The surface this binder covers is made mostly of loops, rich in glycine and dotted with arginines, lysines and tyrosines. It belongs to an adenine-specific, site-specific DNA-methyltransferase, and the binder is a helical minibinder of 93 residues. All structures and outcomes here come from computer prediction, and none has been checked by experiment.

The target sequence: MRYCSPLRYPGGKGCIFPFITSIFNENDLIGGAYAEPYAGGGGLALRLLYEEYISYAYINDLDPCIYAFWNSAVNMSVEFCEWIESIPVTVETWHHCKEILQNKDRATEFELGTATFFLNRTNVSGVIKGGIIGGLSQKGKYKLDARFNKEELIKRFKKIGIFRNRIIVSNKDGILFVKDLNELKENILIYLDPPYYEKGQGLYMNAYADEDHKQLSAYVTNMNTPWIISYDNHDFIKKLYSQNRKISHQLSQSTSNRTGREIFIFDNSLKYTSSIKSLKKVELITS

The starting binder: MTKEEFKALLKKENLTKEEDELLAQAKDAAMTDADVAAAAEKKGMTEEEFEDIFFSDEPIDEEGRAFLMDAAEELSDEVFDSFIELVEESVSA

A model of the two together, with the target as the first chain:
């Protein structure tokens, strides 16, 4: 299988799969559950499930479009596949999907989920509010269907449907979601990829203010459920987690003067030293 | 921006965060699923691993610069103008 997730999430975290599976192994967590409070593309969660590292995957996102996609993909996979087979991949369909997202209150969840998926596969970089691949005139080198292989996508949706009883989808605020998971008192590893401090501020629906980041840190540093959190490498964030082990890393071997832009922060209960060997350009953060 | 400005950007030694983001989206806009599959196979990685690394907004490496330079030179001026407009639009969304 080329990909697990039907959503395009370029520059996502699926590539850290060896690191995450090593964390499961190093900490005797295999066979439990895995949760993402800020799921987005969901590729890592699905892969962990399909490769039998976990019994259940919890996929949460506050974005109603992303939630509508996941709930429809999991609970209406047959209908989603039929929709994919029948839908013409055209500029006309693209306009219709844009209209659905502009009028969310008038759409069913399935309509919102399928429209989100269509825009994700037909827009540049999967950016829902972005431009259509090839432009509206379709003059570009690549047309809007460049990332829309129906046969391959249907295989991914069918597999999601097979596992539907082991995938739990929710539309909660990330902090509330984490609180609810901690109360389950089950064997769960939580991977948090919240809105980044610098890039998370501004016009995005899920942007966090300073107080939101503080509230998240106050809760997760005192809860009993093991966690890993990724953030941009910012002094404000590092201070919030001053009592936790932190590393910088990067996805590539680039030698730019801006390397080490991303950090992992570890719950104090987690062993991680053999697991970080699978990451690139790791540096321990001493503050 | 013009094609010449884009090529100059690809030669610039120290890019801003905004420029790195623009180049990341430019790389994605210049590939199909088939292109990703071929590139991932050549590098001995999964397609997901390739996309996560190659399309990230991390500072662009020499391979990425060469890819975009080749893509820009392949495109006519008219097609390039449409291409870069889409990339700029996607970054601002």
């Amino acid at each position: 299988m080329r990909y697990c997730s039907p959503l395009r999430y370029p520059g996502g975290k699926g590539c850290i799969f060896p690191f995450i599976t090593s964390i499961f192994n190093e900490n005797d967590l295999i066979g439990g559950a895995y949760a993402e409070p800020y799921a987005g593309g969901g590729g890592l969660a699905l892969r962990l499930l399909y490769e039998e590292y976990i019994s259940y995957a919890y996929i949460n996102d506050l974005d109603p479009c992303i939630y509508a996609f996941w709930n429809s993909a999991v609970n209406m996979s047959v209908e989603f596949c039929e929709w994919i087979e029948s839908i013409p991949v055209t500029v006309e369909t693209w306009h219709h999907c844009k209209e659905i997202l502009q009028n969310k209150d008038r759409a069913t969840e399935f309509e919102l989920g399928t429209a989100t998926f269509f825009l994700n596969r037909t827009n540049v970089s999967g950016v829902i509010k972005g431009g259509i691949i090839g432009g509206l005139s379709q003059k570009g080198k690549y047309k809007l269907d460049a990332r829309f292989n129906k046969e391959e996508l249907i295989k991914r949706f069918k597999k999601i449907g097979i596992f539907r009883n082991r995938i739990i989808v929710s539309n909660k605020d990330g902090i509330l979601f984490v609180k609810d998971l901690n109360e389950l008192k089950e064997n769960i590893l939580i991977y948090l990829d919240p809105p980044y401090y610098e890039k998370g501020q501004g016009l995005y629906m899920n942007a966090y203010a300073d107080e939101d980041h503080k509230q998240l840190s106050a809760y997760v540093t005192n809860m009993n459920t093991p966690w890993i959190i990724s953030y941009d490498n910012h002094d404000f964030i590092k201070k919030l987690y001053s009592q936790n082990r932190k590393i910088s890393h990067q996805l590539s071997q680039s030698t730019s003067n801006r390397t080490g832009r991303e950090i992992f922060i570890f719950d104090n209960s987690l062993k991680y030293t053999s697991s970080i060997k699978s990451l690139k350009k790791v540096e321990l953060i001493t503050s | 921006m013009t094609k010449e400005e884009f090529k100059a950007l690809l030669k610039k030694e120290n890019l801003t965060k905004e420029e790195d983001e623009l180049l990341a989206q430019a790389k994605d806009a210049a590939m199909t699923d088939a292109d990703v599959a071929a590139a991932a196979e050549k590098k001995g990685m999964t397609e997901e691993e390739f996309e996560d690394i190659f399309f990230s907004d991390e500072p662009i490496d020499e391979e990425g610069r060469a890819f975009l330079m080749d893509a820009a030179e392949e495109l006519s001026d008219e097609v390039f103008d449409s291409f870069i407009e889409l990339v700029e639009e996607s970054v601002s969304a």

In the starting model, acidic side chains from the binder's second, third and fourth helices face the target's R8, R121 and R147, while the sixth helix lies against the target's V124 and G131. Each mutant is compared with the parent sequence, meaning the best design up to that point.

The run begins with D35E, in the binder's third helix, where the aspartate only grazes the target's Y142. From what the model says, the change likely diminishes binding greatly. No reliable complex is predicted, and so light a contact does little to explain why an extra methylene should cost so much.

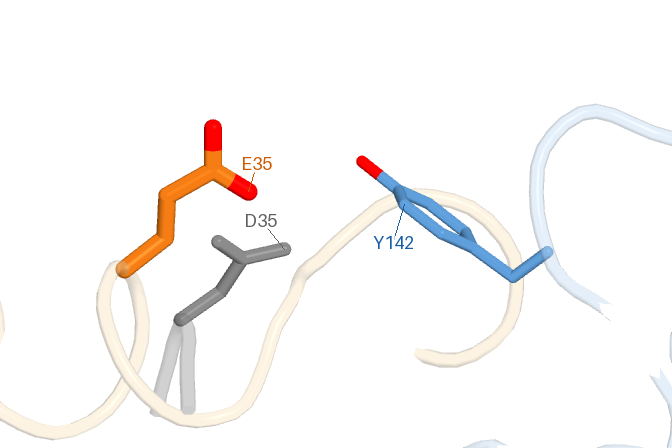
D35E beside the target's Y142, with the old side chain gray, the new one orange and target residues blue. These views use one predicted model apiece and draw its polar contacts as dashes; the text counts only contacts that most of the models share.

S56G alters a binder loop serine that brushes the target's G11 and L251. Predicted affinity falls far below the parent's, and the model cannot place the binder with confidence. Glycine allows more backbone freedom, so it may loosen this loop.

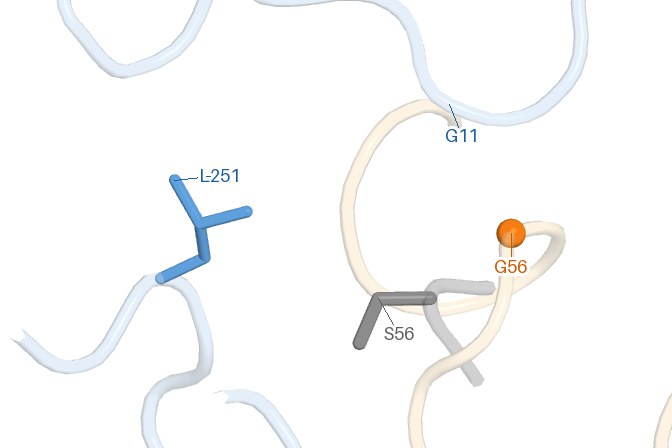
S56G with the target's G11 and L251.

Next door, D57N replaces an aspartate that makes a backbone hydrogen bond with the target's R261. The change strongly disfavors binding in the prediction, leaving the docking uncertain. Asparagine keeps the shape and could keep a backbone bond, so the loss of negative charge near an arginine is a plausible cause.

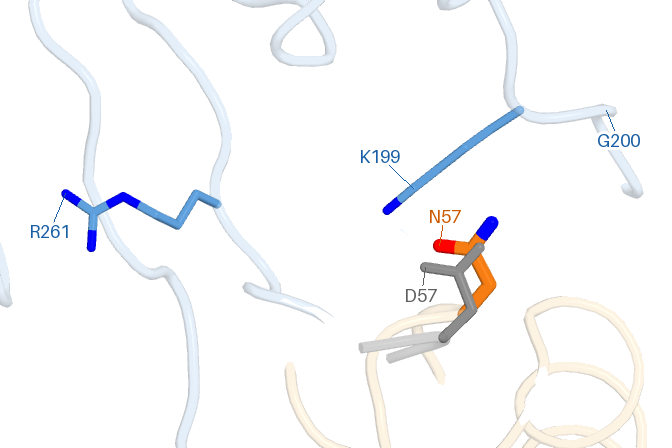
D57N with the target's K199, G200 and R261.

S92N sits at the end of the binder's sixth helix, where the serine has no lasting contact with the target. According to the model, it likely enhances binding, and this mutant becomes the parent sequence. The asparagine makes no lasting contact either. Elsewhere, binder P59 gains packing against the target's R261, binder A29 leaves the target's V124, and binder D57 comes near the target's like-charged E262. These mixed shifts do not explain the gain.

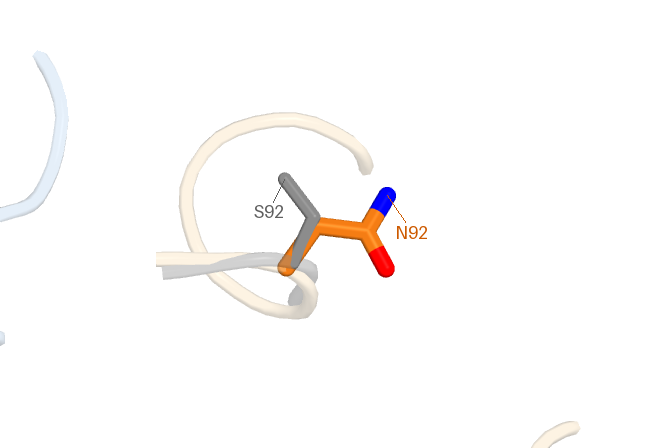
S92N, with no target residue close enough to be drawn.

I53K, in the binder's fourth helix, replaces an isoleucine resting against the target's S252. Computed affinity drops sharply relative to the new parent. The lysine finds no stable partner, and binder E51 loses its packing on the target's Y3. Probably a flexible, charged chain cannot fill in for a branched hydrophobic one, particularly against so basic a surface.

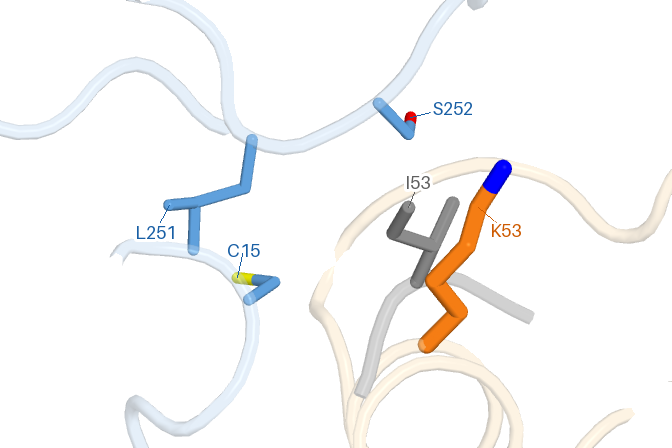
I53K with the target's C15, L251 and S252.

P59L changes a binder loop proline that lies against the target's R258 and R261. It is predicted to disfavor binding heavily, and no convincing arrangement of the two chains emerges. Leucine is still hydrophobic but lacks the ring that restrains the backbone, which may be what matters here.

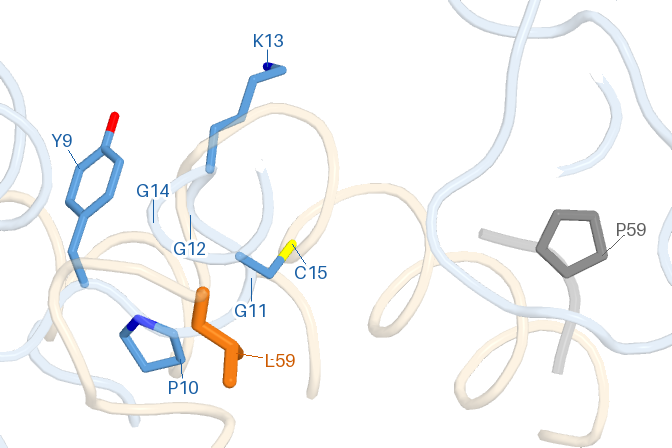
P59L overlaid on the parent's pose, with the target's Y9 through C15.

A93E changes the binder's last residue, an alanine in contact with the target's K129. The model suggests much weaker binding. Although a salt bridge with that lysine might seem available, the glutamate merely skims the target's V127 and the K129 contact disappears. The small side chain seems to fit this spot better.

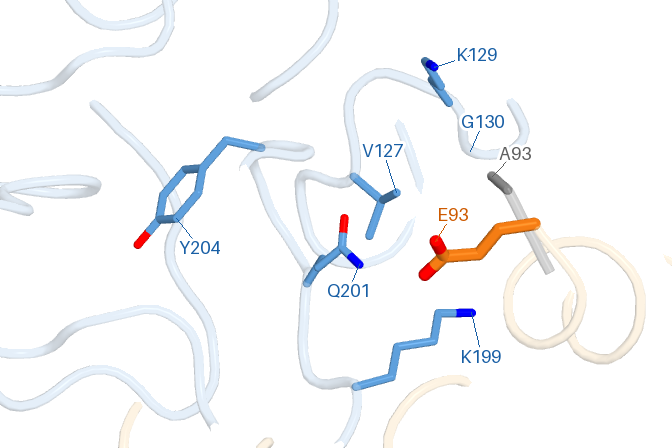
A93E with the target's V127, K129, G130, K199, Q201 and Y204.

D28Q falls in the binder's second helix. The aspartate forms salt bridges with the target's R8 and R147, hydrogen-bonds to its S125 and lies against its P10. Predicted affinity is far lower than the parent's, with no dependable binding mode. Glutamine is both neutral and longer, so it presumably gives up the charge pairing and misplaces the hydrogen bonds as well.

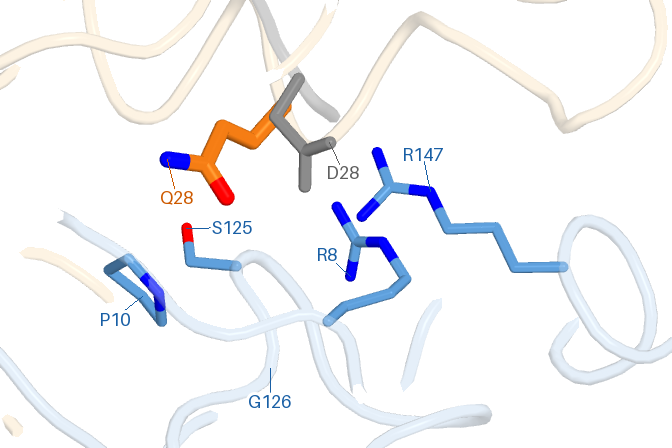
D28Q with the target's R8, P10, S125, G126 and R147.

V36W, in the binder's third helix, replaces a valine that only just reaches the target's Y3 and R147. In the model it strongly disfavors binding, and the binder has no well-defined position. The large indole may crowd the arginine that several binder acids pair with, or disturb the binder's own packing.

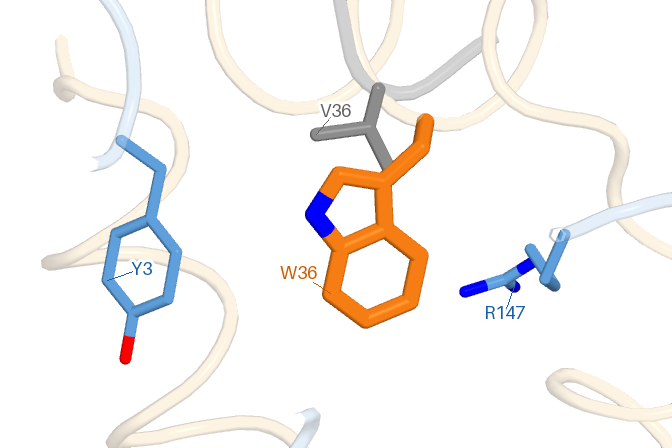
V36W with the target's Y3 and R147.

P59K returns to the binder proline that rests on the target's R258 and R261. From what the model says, binding likely suffers badly, again without a trustworthy complex. Repulsion from the arginines could contribute, but neutral leucine fares poorly too, so loss of the proline's shape and rigidity is the simpler reading.

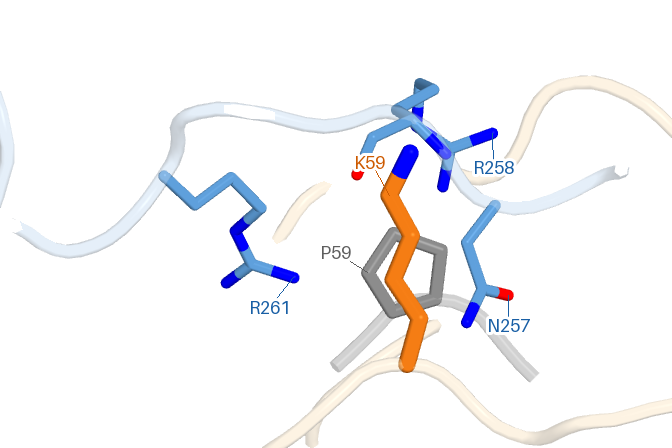
P59K overlaid on the parent's pose, with the target's N257, R258 and R261.

E51D shortens a glutamate in the binder's fourth helix that pairs with the target's R8 and R147, hydrogen-bonds and packs with its Y3, and bonds backbone to backbone with its G11. Computed affinity decreases steeply. Aspartate keeps Y3 and R147 but loses R8 and G11. Since the charge is unchanged, reach probably matters, perhaps along with aspartate's poorer fit in a helix.

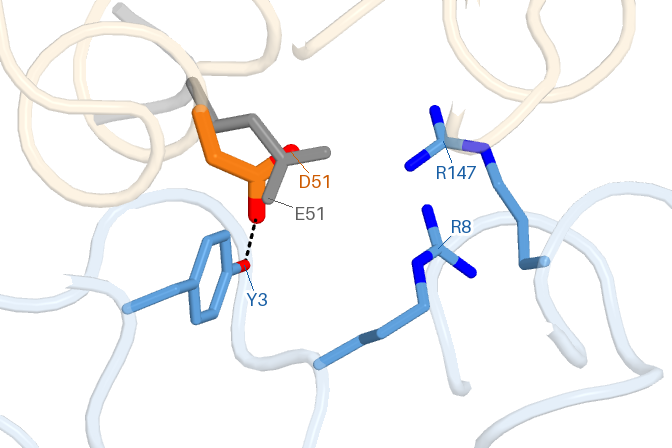
E51D with the target's Y3, R8 and R147.

M31S changes a binder loop methionine that engages the target's R147 through a backbone hydrogen bond. The change is predicted to disfavor binding, though less severely than the earlier losses. Serine keeps that bond and adds another to the same arginine, while binder D28 loses a hydrogen bond to the target's S125. The methionine may support the local fold in a way that an added polar contact cannot replace.

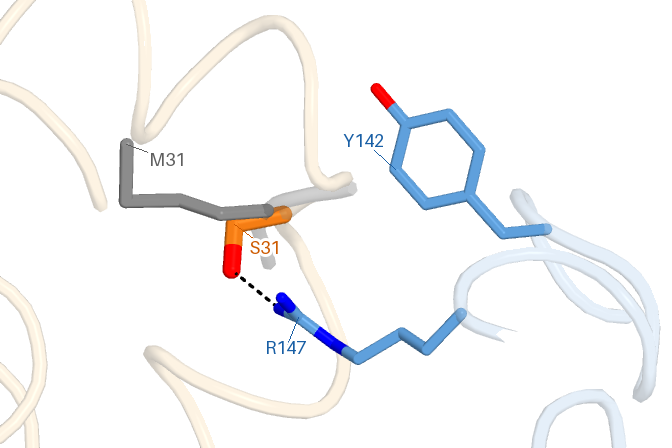
M31S with the target's Y142 and R147.

T32S removes a methyl group from the next residue of that binder loop, which lies against the target's Y142 and A146. The model indicates that it likely improves binding, and it joins S92N in the parent sequence. Serine stays on Y142 but no longer touches A146, and binder D57 is no longer close to the target's E262. Relief of that repulsion, or an easier fit for the smaller residue, could account for the gain.

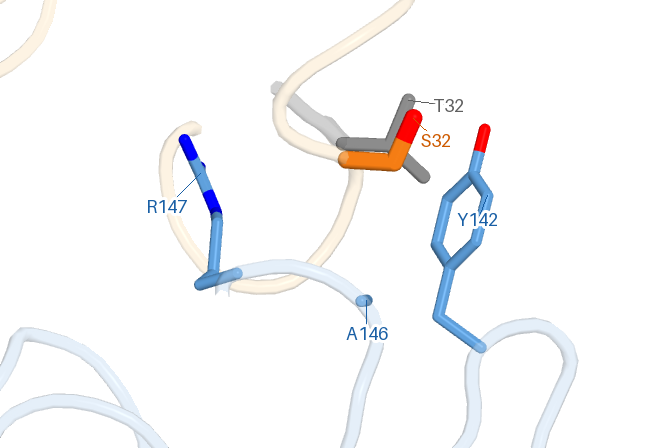
T32S with the target's Y142, A146 and R147.

L86S, in the binder's sixth helix, replaces a leucine lying on the target's G134 and G135. Predicted affinity rises over the parent's, and the change is carried forward. Serine sits against the target's G131 and hydrogen-bonds to the backbone of its I132, while binder S32 regains the target's A146. A glycine-rich loop exposes polar backbone groups, which likely suit a small hydroxyl better than a bulky hydrocarbon.

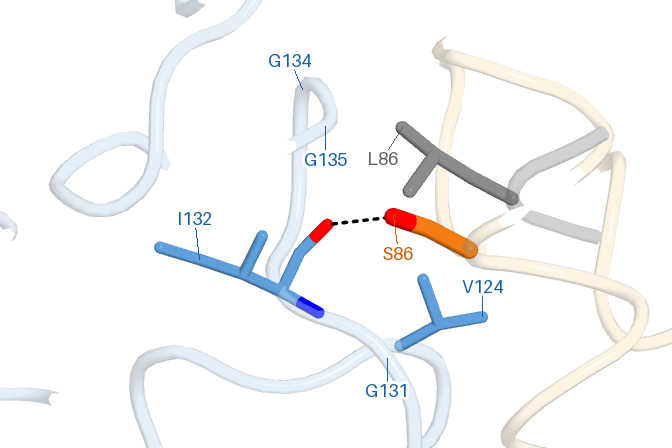
L86S with the target's V124, G131, I132, G134 and G135.

One helical turn along, S90N changes a serine that hydrogen-bonds to the backbone of the target's V124 and G131 and packs against its V124 and V127. The predicted influence on binding is about neutral, so the parent keeps its serine. Asparagine loses the packing but preserves the hydrogen bonds, which suggests that they are the main contribution here.

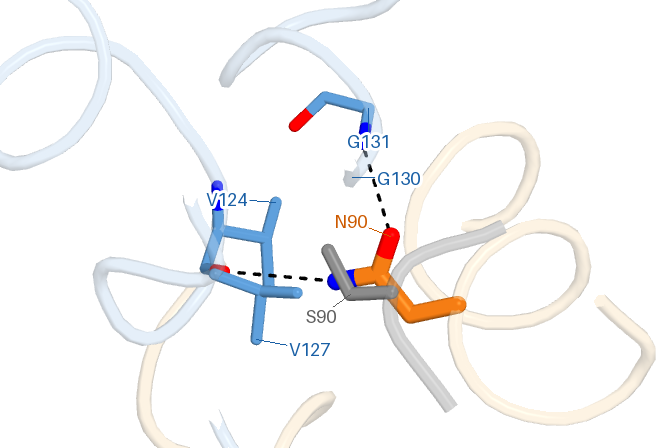
S90N with the target's V124, V127, G130 and G131.

D33Y, in the binder's third helix, replaces an aspartate that forms salt bridges with the target's R121 and R147 and a backbone hydrogen bond with its A146. By the model's account, binding is likely far weaker, and the complex is no longer confidently predicted. Tyrosine cannot supply the negative charge, and its ring is probably too large for the space.

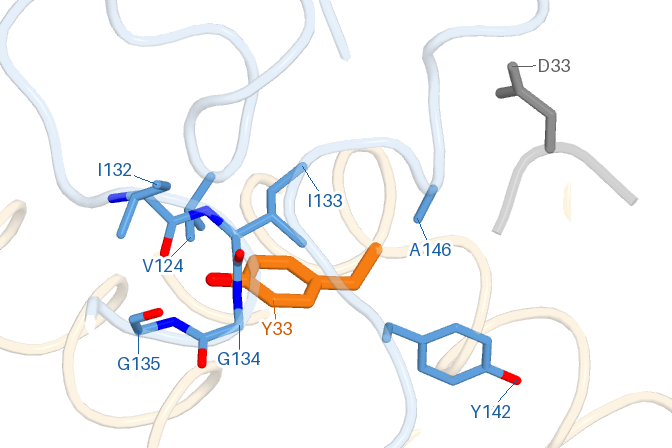
D33Y overlaid on the parent's pose, with the target's V124, I132, I133, G134, G135, Y142 and A146.

S32L revisits the binder loop serine, which now touches the target's Y142 and A146. Computed affinity falls well below the parent's. Leucine keeps only Y142, and neighboring binder D33 loses its salt bridge to the target's R121. With serine ahead of threonine and leucine far behind serine, bulk here seems unwelcome, perhaps because it displaces that aspartate.

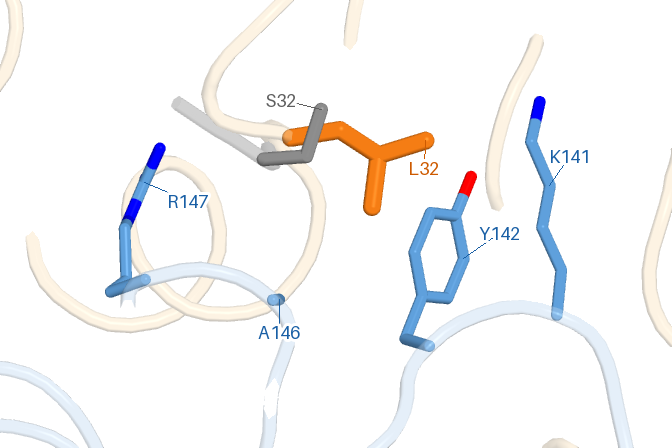
S32L with the target's K141, Y142, A146 and R147.

The best design of the run is T32S/L86S/S92N, which has a confidently modelled interface and is predicted to bind far better than the start.

Its sequence: MTKEEFKALLKKENLTKEEDELLAQAKDAAMSDADVAAAAEKKGMTEEEFEDIFFSDEPIDEEGRAFLMDAAEELSDEVFDSFIESVEESVNA

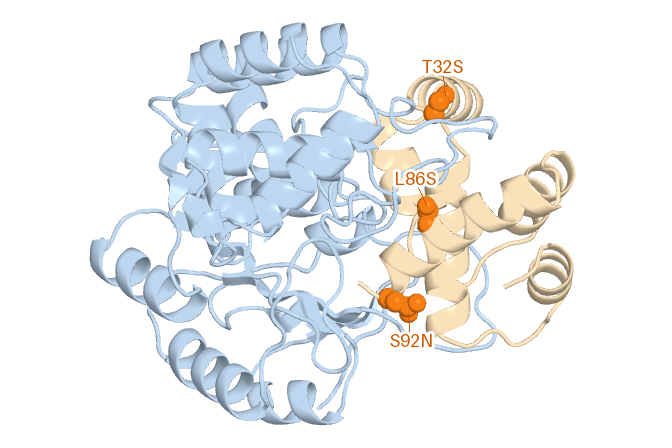
The final complex, with the target pale blue, the binder pale orange and the side chains that differ from the start as orange spheres.

For this target, the predictions favor an acidic center with side chains of the proper length: aspartates at binder positions 28 and 33 and glutamate at 51, gathered around the target's R147, with D28 also reaching the target's R8 and D33 its R121. Binder D52 and E58 hydrogen-bond to the target's loop backbone near G12 and S252, though neither is varied here.

Around that center, the model prefers small polar residues: serine at binder position 32 against the target's Y142, and serine at 86 and either serine or asparagine at 90 against the backbone around the target's G131. It also favors keeping the binder's M31, D35, I53, S56, D57, P59 and A93, and it prefers asparagine at 92 for reasons the contacts leave open. The changes to avoid, by these predictions, are neutralizing or resizing the tested acids, adding bulk at binder positions 32 or 36, putting lysine at 53, and removing the proline or introducing glycine in the loop after the fourth helix.